# Editing a nanobody against a bacterial transposase

A helical proline lay in the middle of the binding site on this transposase from the Terrabacteria group, with hydrophobic and charged residues around it. The binder was a nanobody of 115 residues.

Target sequence, possibly a single domain: MGKRLNEETRLQIVKEALAGIKVGVLARMYTIHPETIRGWIREHRDEITPDEIPLADEHVQELQRLQEVESRYEKAVKVLGEKELEIEILRELLKKKNPAYLKPTK

Starting nanobody: QVQLVESGGGLVQAGGSLRLSCAASGFTYDPPVMAWYRQAPGKEREWVAAIYVEVDYIKYADSVKGRFTISRDNAKNTVYLQMNSLKPEDTAVYYCYVLSLRRYWGQGTQVTVSA

A model of the two together, with the target as the first chain:
Amino acid sequence: MGKRLNEETRLQIVKEALAGIKVGVLARMYTIHPETIRGWIREHRDEITPDEIPLADEHVQELQRLQEVESRYEKAVKVLGEKELEIEILRELLKKKNPAYLKPTK
Amino acid sequence: QVQLVESGGGLVQAGGSLRLSCAASGFTYDPPVMAWYRQAPGKEREWVAAIYVEVDYIKYADSVKGRFTISRDNAKNTVYLQMNSLKPEDTAVYYCYVLSLRRYWGQGTQVTVSA
């Protein structure tokens, strides 16, 4: 369950989705369940023409930047996972060469 | 640099068909909104059809529903407007519109429908 928002704010979020901001980004930014936003999109998309979509607005540009930051975060988490696997491989190699390294460090 | 190259306009008899094309290039991101507008002499520019790419939705103005079809070639970033059953009131300059980080307009192509 998300926050209740007035009609103006819901329409703004739909316009941001039509402008290309992914629903997942909007859900996290506004703390609203993605399915709620998808429901608003279905309800309002036929009411909005392209000239009603805000553009060159600092708010929309910031949402696009946050979408890019989230993409970088997802990439960084992947790299961390790869590094963690690399550490486990090195520990296995040390375990075979020097059994004293078998002690847990955590 | 962004370029919108329109083609397909011309003179056609009422009841005829035309297909407009707009090749969009120079965009850093795939444009999320692609549309057609038109402007008849002495009237304000009006939207005709739009594709909202991220939400996979197409919207038509009531005056053209069932007669016009907007489509997109994903491989070429080209948007089309198939105009069937043309009427004299469809006479206008048709503009390609792309929304990305900015609003981009084509130079327009004349469509003239004779009685």

Every structure and binding outcome here came from computation, and none was measured. Numbering runs sequentially along each chain rather than following an antibody scheme. Each variant carried one edit to the nanobody and was compared with the parent sequence, the best design up to that point.

## Glutamate in place of Tyr57

With glutamate in place of Tyr57, the binder ended up with weaker predicted binding. This CDR2 tyrosine had rested against target Arg45 and Asp46 and hydrogen-bonded to the aspartate. The variant could not be docked with confidence. Loss of the ring, perhaps compounded by a negative charge near Asp46, was a plausible cause.

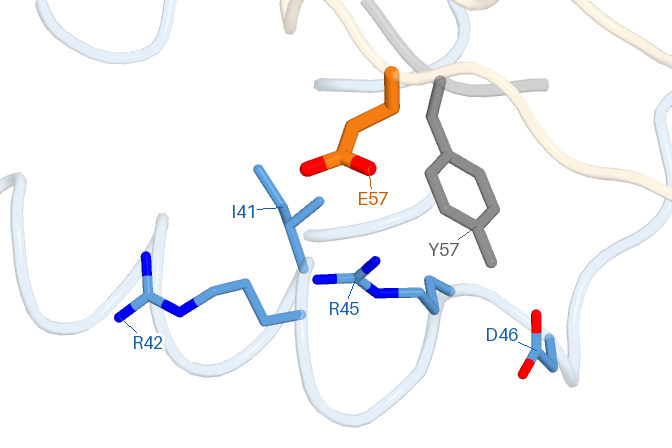
Glutamate (orange) in place of Tyr57 (gray), with target Ile41, Arg42, Arg45 and Asp46 in blue. These views use one predicted model apiece and draw its polar contacts as dashes; the description keeps to bonds found in a majority of the models.

## Threonine in place of Leu99

Predicted affinity improved with threonine in place of Leu99, and this variant became the parent sequence. The CDR3 leucine had touched target Ile53 and Leu55, whereas threonine kept only Leu55. Nanobody Ala35 also took over from Val33 in packing against target Pro50. The smaller side chain may have let the surfaces settle differently, but the contacts alone did not explain the gain.

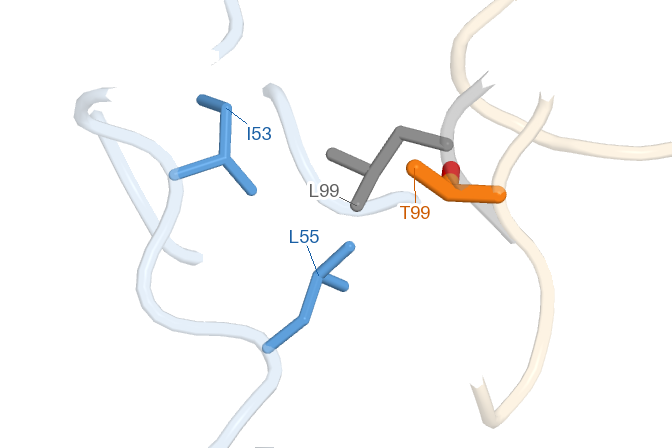
Threonine in place of Leu99, with target Ile53 and Leu55.

## Isoleucine in place of Val33

Isoleucine in place of Val33 counted as neutral for predicted binding, so valine stayed. The CDR1 valine had only grazed target Leu18 and Pro50, while isoleucine reached Ile53. Nanobody Tyr37 gained packing and a hydrogen bond with target Asp51, but Ala35 lost target Pro50. These changes appeared to balance.

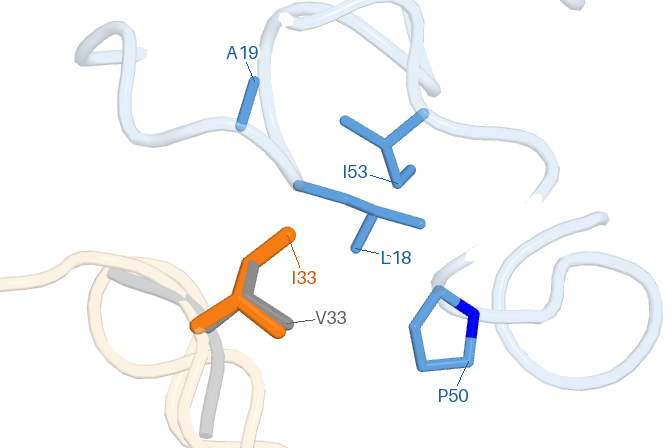
Isoleucine in place of Val33, with target Leu18, Ala19, Pro50 and Ile53.

## Arginine in place of Leu101

With arginine in place of Leu101, modelled binding was enhanced, and the edit joined Thr99 in the parent sequence. The CDR3 leucine had merely brushed target Gln61 and Gln64. Arginine formed a salt bridge with target Glu68, so a long, positively charged side chain seemed better suited to this polar stretch of helix.

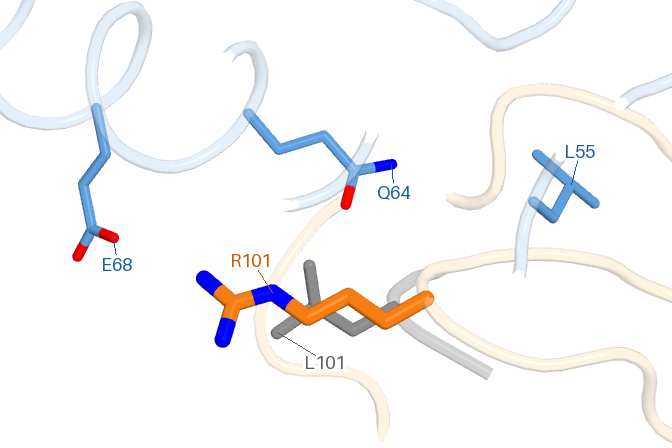
Arginine in place of Leu101, with target Leu55, Gln64 and Glu68.

## Phenylalanine in place of Tyr57

As for phenylalanine in place of Tyr57, the binder was predicted to bind about as well as before, and the edit was not kept. The ring still lay against target Arg45 and Asp46, although the hydrogen bond to Asp46 disappeared with the hydroxyl. The ring therefore seemed to supply most of what tyrosine contributed.

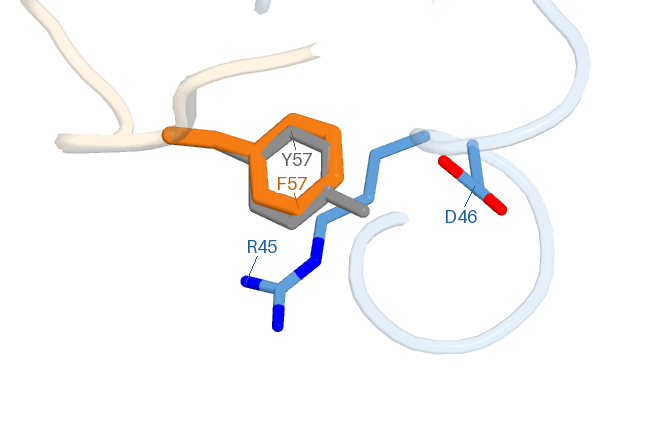
Phenylalanine in place of Tyr57, with target Arg45 and Asp46.

## Serine in place of Tyr57

Computed affinity diminished with serine in place of Tyr57. Serine hardly reached target Arg45 and lost Asp46 altogether. Nanobody Ala35 and Tyr97 also came away from target Pro50, though Tyr37 gained packing on target Asp51. A hydroxyl on so short a side chain apparently could not stand in for the ring.

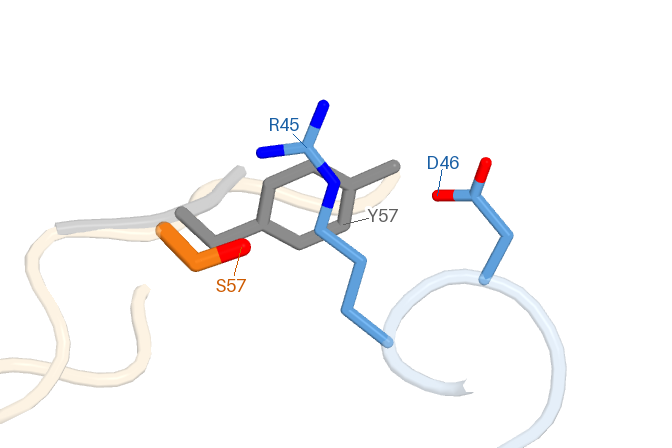
Serine in place of Tyr57, with target Arg45 and Asp46.

## Valine in place of Tyr52

Valine in place of Tyr52 was a setback for predicted binding. This CDR2 tyrosine had packed against target Leu18 and Ile53 while hydrogen-bonding to the backbone of Ile48. Valine only skimmed target Ala17 and Leu18. The nanobody shifted, making new contacts elsewhere but losing those of Ala35 and Tyr37 with target Pro50. Valine was probably too short to span the tyrosine's partners.

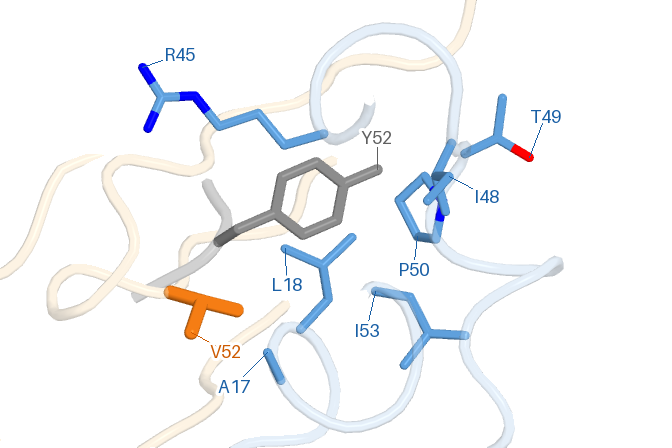
Valine in place of Tyr52, with target residues including Ala17, Leu18, Ile48 and Ile53.

## Threonine in place of Val55

With threonine in place of Val55, expected binding was greatly reduced. The CDR2 valine had nestled against target Ala17, Leu18 and Ile41, and the variant yielded no reliable binding arrangement. Threonine has nearly the same shape but exchanges a methyl for a hydroxyl, which suggested a high cost for burying a polar group in this hydrophobic patch.

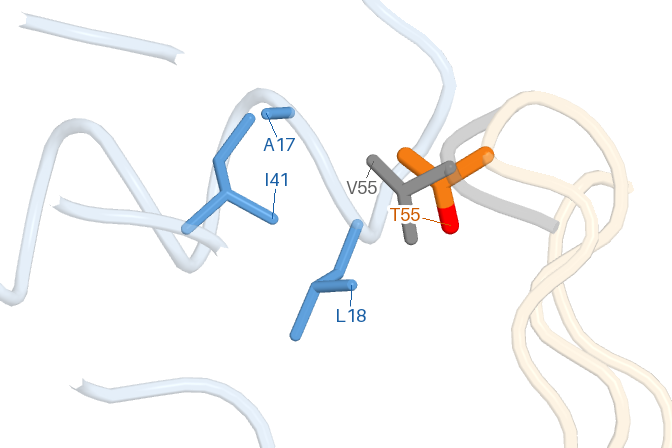
Threonine in place of Val55, with target Ala17, Leu18 and Ile41.

## Threonine in place of Tyr57

Given threonine in place of Tyr57, the binder ended up binding worse in the model. Threonine touched target Arg45 and hydrogen-bonded to it, but gave up the tyrosine's contacts with Asp46. The new bond apparently did not repay the loss of a broad aromatic surface.

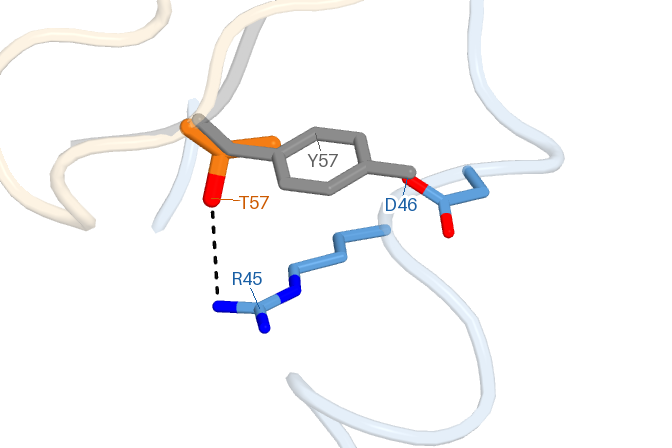
Threonine in place of Tyr57, with target Arg45 and Asp46.

## Leucine in place of Val33

Predicted affinity was retained with leucine in place of Val33, and the parent sequence stood. In this parent, valine packed against target Ile53, which leucine only grazed. Nanobody Lys59 gained target Thr49, while Ala35 and Tyr97 lost target Pro50 and Tyr37 lost its bond to the backbone of target Asp51. The position seemed to accept similar aliphatic residues interchangeably.

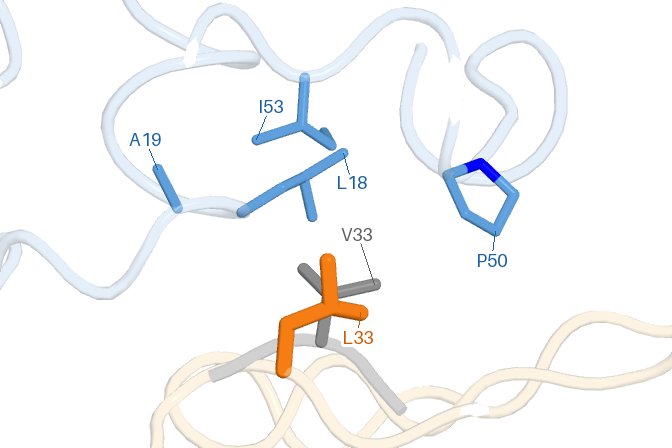
Leucine in place of Val33, with target Leu18, Ala19, Pro50 and Ile53.

## Glutamine in place of Tyr57

Glutamine in place of Tyr57 amounted to a large loss in predicted binding. It made only glancing contact with target Ile41 and Arg45, and no longer engaged Asp46. Despite some new contacts elsewhere, nanobody Val55 lost target Leu18 and Tyr37 lost target Pro50. A flexible amide seemed a poor substitute for a rigid ring.

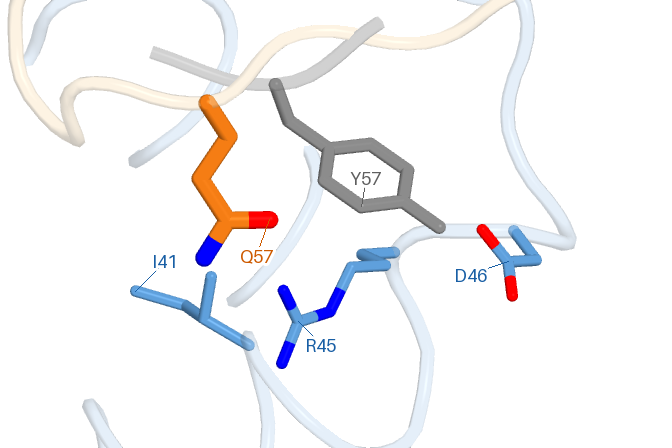
Glutamine in place of Tyr57, with target Ile41, Arg45 and Asp46.

## Leucine in place of Tyr29

With leucine in place of Tyr29, binding was presumably maintained, as the prediction changed little, and the edit was set aside. The CDR1 tyrosine had packed against target Glu68 and hydrogen-bonded to it, whereas leucine made no lasting contact. That interaction seemed to contribute little.

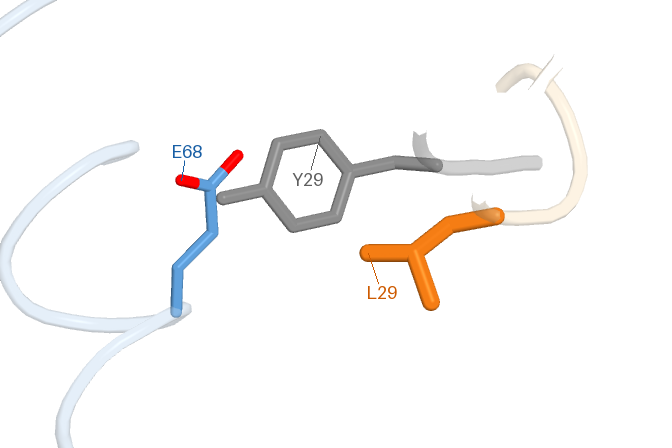
Leucine in place of Tyr29, with target Glu68.

## Arginine in place of Tyr57

As for arginine in place of Tyr57, the binder was predicted to bind far worse. The ring's contacts with target Arg45 and Asp46 gave way to a complex too uncertain to interpret. Arginine might in principle have paired with Asp46, but it also removed the aromatic ring and brought positive charge near Arg45.

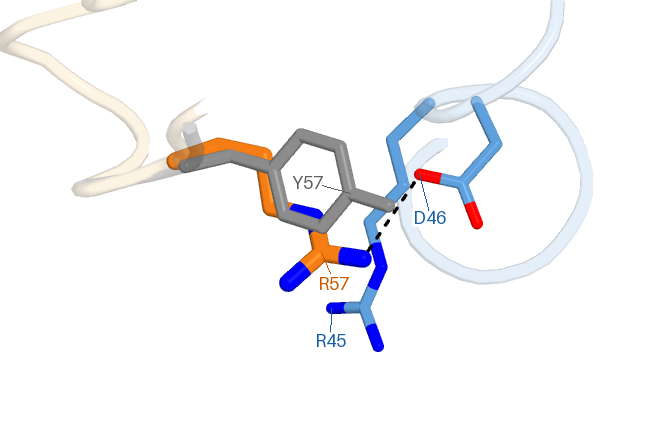
Arginine in place of Tyr57, with target Arg45 and Asp46.

## Isoleucine in place of Tyr52

Modelled affinity fell sharply with isoleucine in place of Tyr52. No dependable complex emerged to replace the one in which tyrosine met target Leu18, Ile48 and Ile53. As with valine, hydrophobicity alone seemed insufficient. Both edits removed ring and hydroxyl together, so neither showed which mattered more.

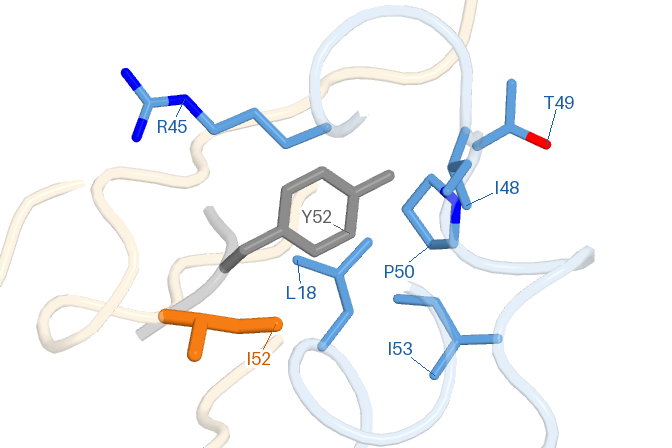
Isoleucine in place of Tyr52, with target residues including Leu18, Ile48, Pro50 and Ile53.

## Histidine in place of Ala50

Histidine in place of Ala50 proved unfavorable for predicted binding. The CDR2 alanine had sat against target Pro50. Histidine kept that contact and added a hydrogen bond to the backbone of target Leu18, but the nanobody moved. Its Thr28 and Tyr29 found new partners, while Pro32 lost target Ala19, and Ala35 and Tyr37 lost target Pro50. The extra bulk probably disturbed a close fit.

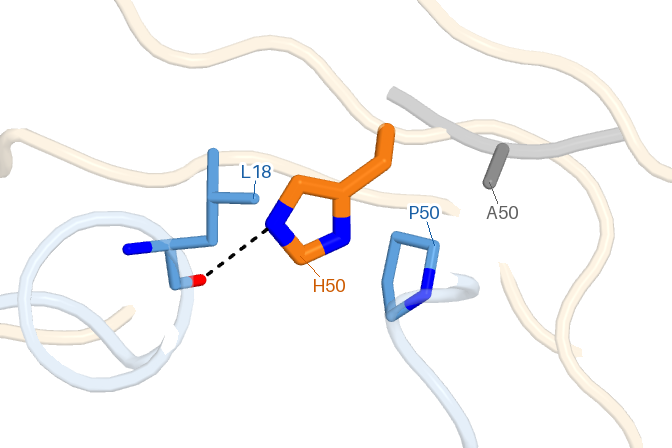
Histidine in place of Ala50, with target Leu18 and Pro50.

## Threonine in place of Ser100

With threonine in place of Ser100, computed binding held steady, and serine was kept. Both side chains at this CDR3 position only brushed target Leu55 and Gln64, so the added methyl had little to press against. Nanobody Tyr52 lost its packing on target Ile53 without evident cost.

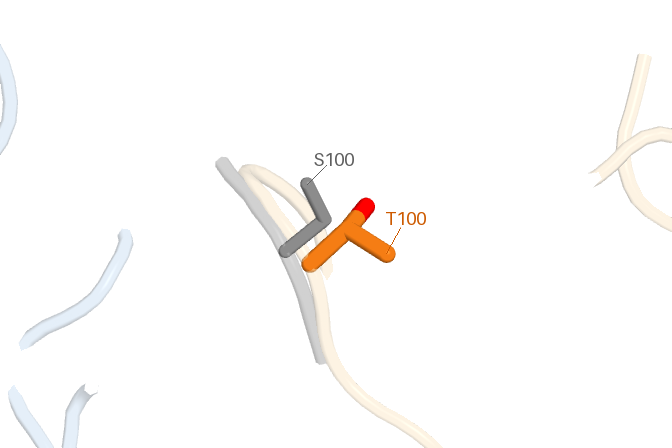
Threonine in place of Ser100, with no target residue near enough to be drawn.

## Isoleucine in place of Tyr29

Carrying isoleucine in place of Tyr29, the binder was expected to bind much as before, and the parent sequence was unchanged. Isoleucine scarcely touched target Glu68 and could not reproduce the tyrosine's hydrogen bond. Like leucine, it suggested that this contact was dispensable.

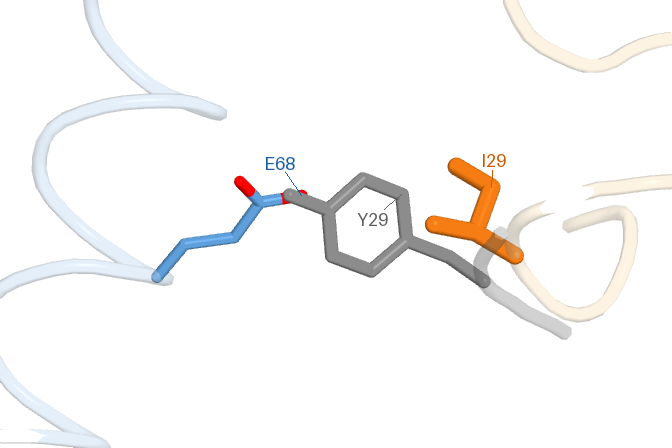
Isoleucine in place of Tyr29, with target Glu68.

## Lysine in place of Tyr57

Predicted affinity dropped steeply with lysine in place of Tyr57. The model gave no trustworthy placement, so nothing could be seen to replace the contacts with target Arg45 and Asp46. Since acidic, basic and neutral polar residues had all fared poorly here, the missing ring was a likelier common cause than charge.

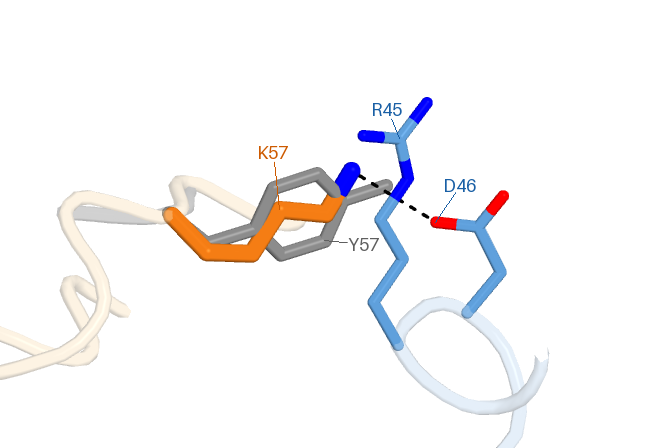
Lysine in place of Tyr57, with target Arg45 and Asp46.

## Asparagine in place of Pro32

Asparagine in place of Pro32 was a gain for predicted binding and was carried forward. The CDR1 proline had lain against target Ala19 and Gly20. Asparagine kept Gly20 and hydrogen-bonded to the backbone of Leu18 and Ala19. Here a target helix ends, where free carbonyls can accept bonds that proline cannot donate, and this plausibly explained the gain. Elsewhere, nanobody Tyr52 picked up target Pro50 as Ala35 and Tyr97 lost it, among other rearrangements.

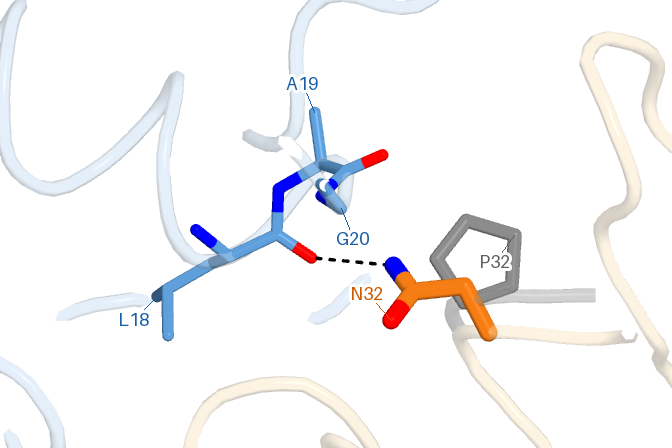
Asparagine in place of Pro32, with target Leu18, Ala19 and Gly20.

## The resulting design

The best design combined Asn32, Thr99 and Arg101. It was predicted to bind far better than the starting nanobody, although its modelled interface was only moderately confident.

Final sequence: QVQLVESGGGLVQAGGSLRLSCAASGFTYDPNVMAWYRQAPGKEREWVAAIYVEVDYIKYADSVKGRFTISRDNAKNTVYLQMNSLKPEDTAVYYCYVTSRRRYWGQGTQVTVSA

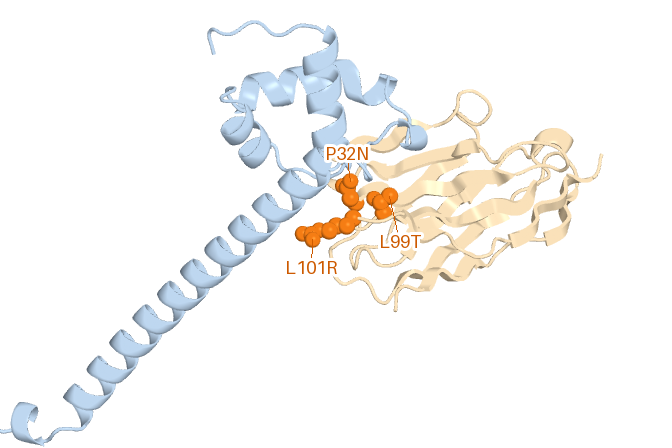
The whole final complex, with the target in pale blue, the binder in pale orange and the changed side chains as orange spheres.

## What the predictions favored for this target

CDR2 carried much of the interface. The predictions favored an aromatic ring at binder position 57 against target Arg45 and Asp46, with the hydroxyl optional. They also favored tyrosine at 52, reaching target Leu18, Ile48 and Ile53, nonpolar valine at 55 against target Ala17, Leu18 and Ile41, and small alanine at 50 against target Pro50.

Around this core, they favored a hydrogen-bond donor at binder position 32 for the backbone of target Leu18 and Ala19, threonine over leucine at 99, and arginine at 101. That arginine first paired with target Glu68 but engaged Gln64 in the final model, so its exact partner was uncertain. Binder positions 29, 33 and 100 tolerated the edits tried.

Other contacts persisted but were never tested. Nanobody Glu54 and Lys59 formed salt bridges with target Lys22 and Asp46, respectively. Framework Tyr37 met target Asp51, framework Trp47 lay against target Thr49 and Pro50, and CDR3 Arg103 bonded to the backbone of target Ile53.

The edits to avoid, according to the predictions, were polar or charged replacements for the ring at 57, branched aliphatic residues at 52, a hydroxyl at 55 and a bulky side chain at 50.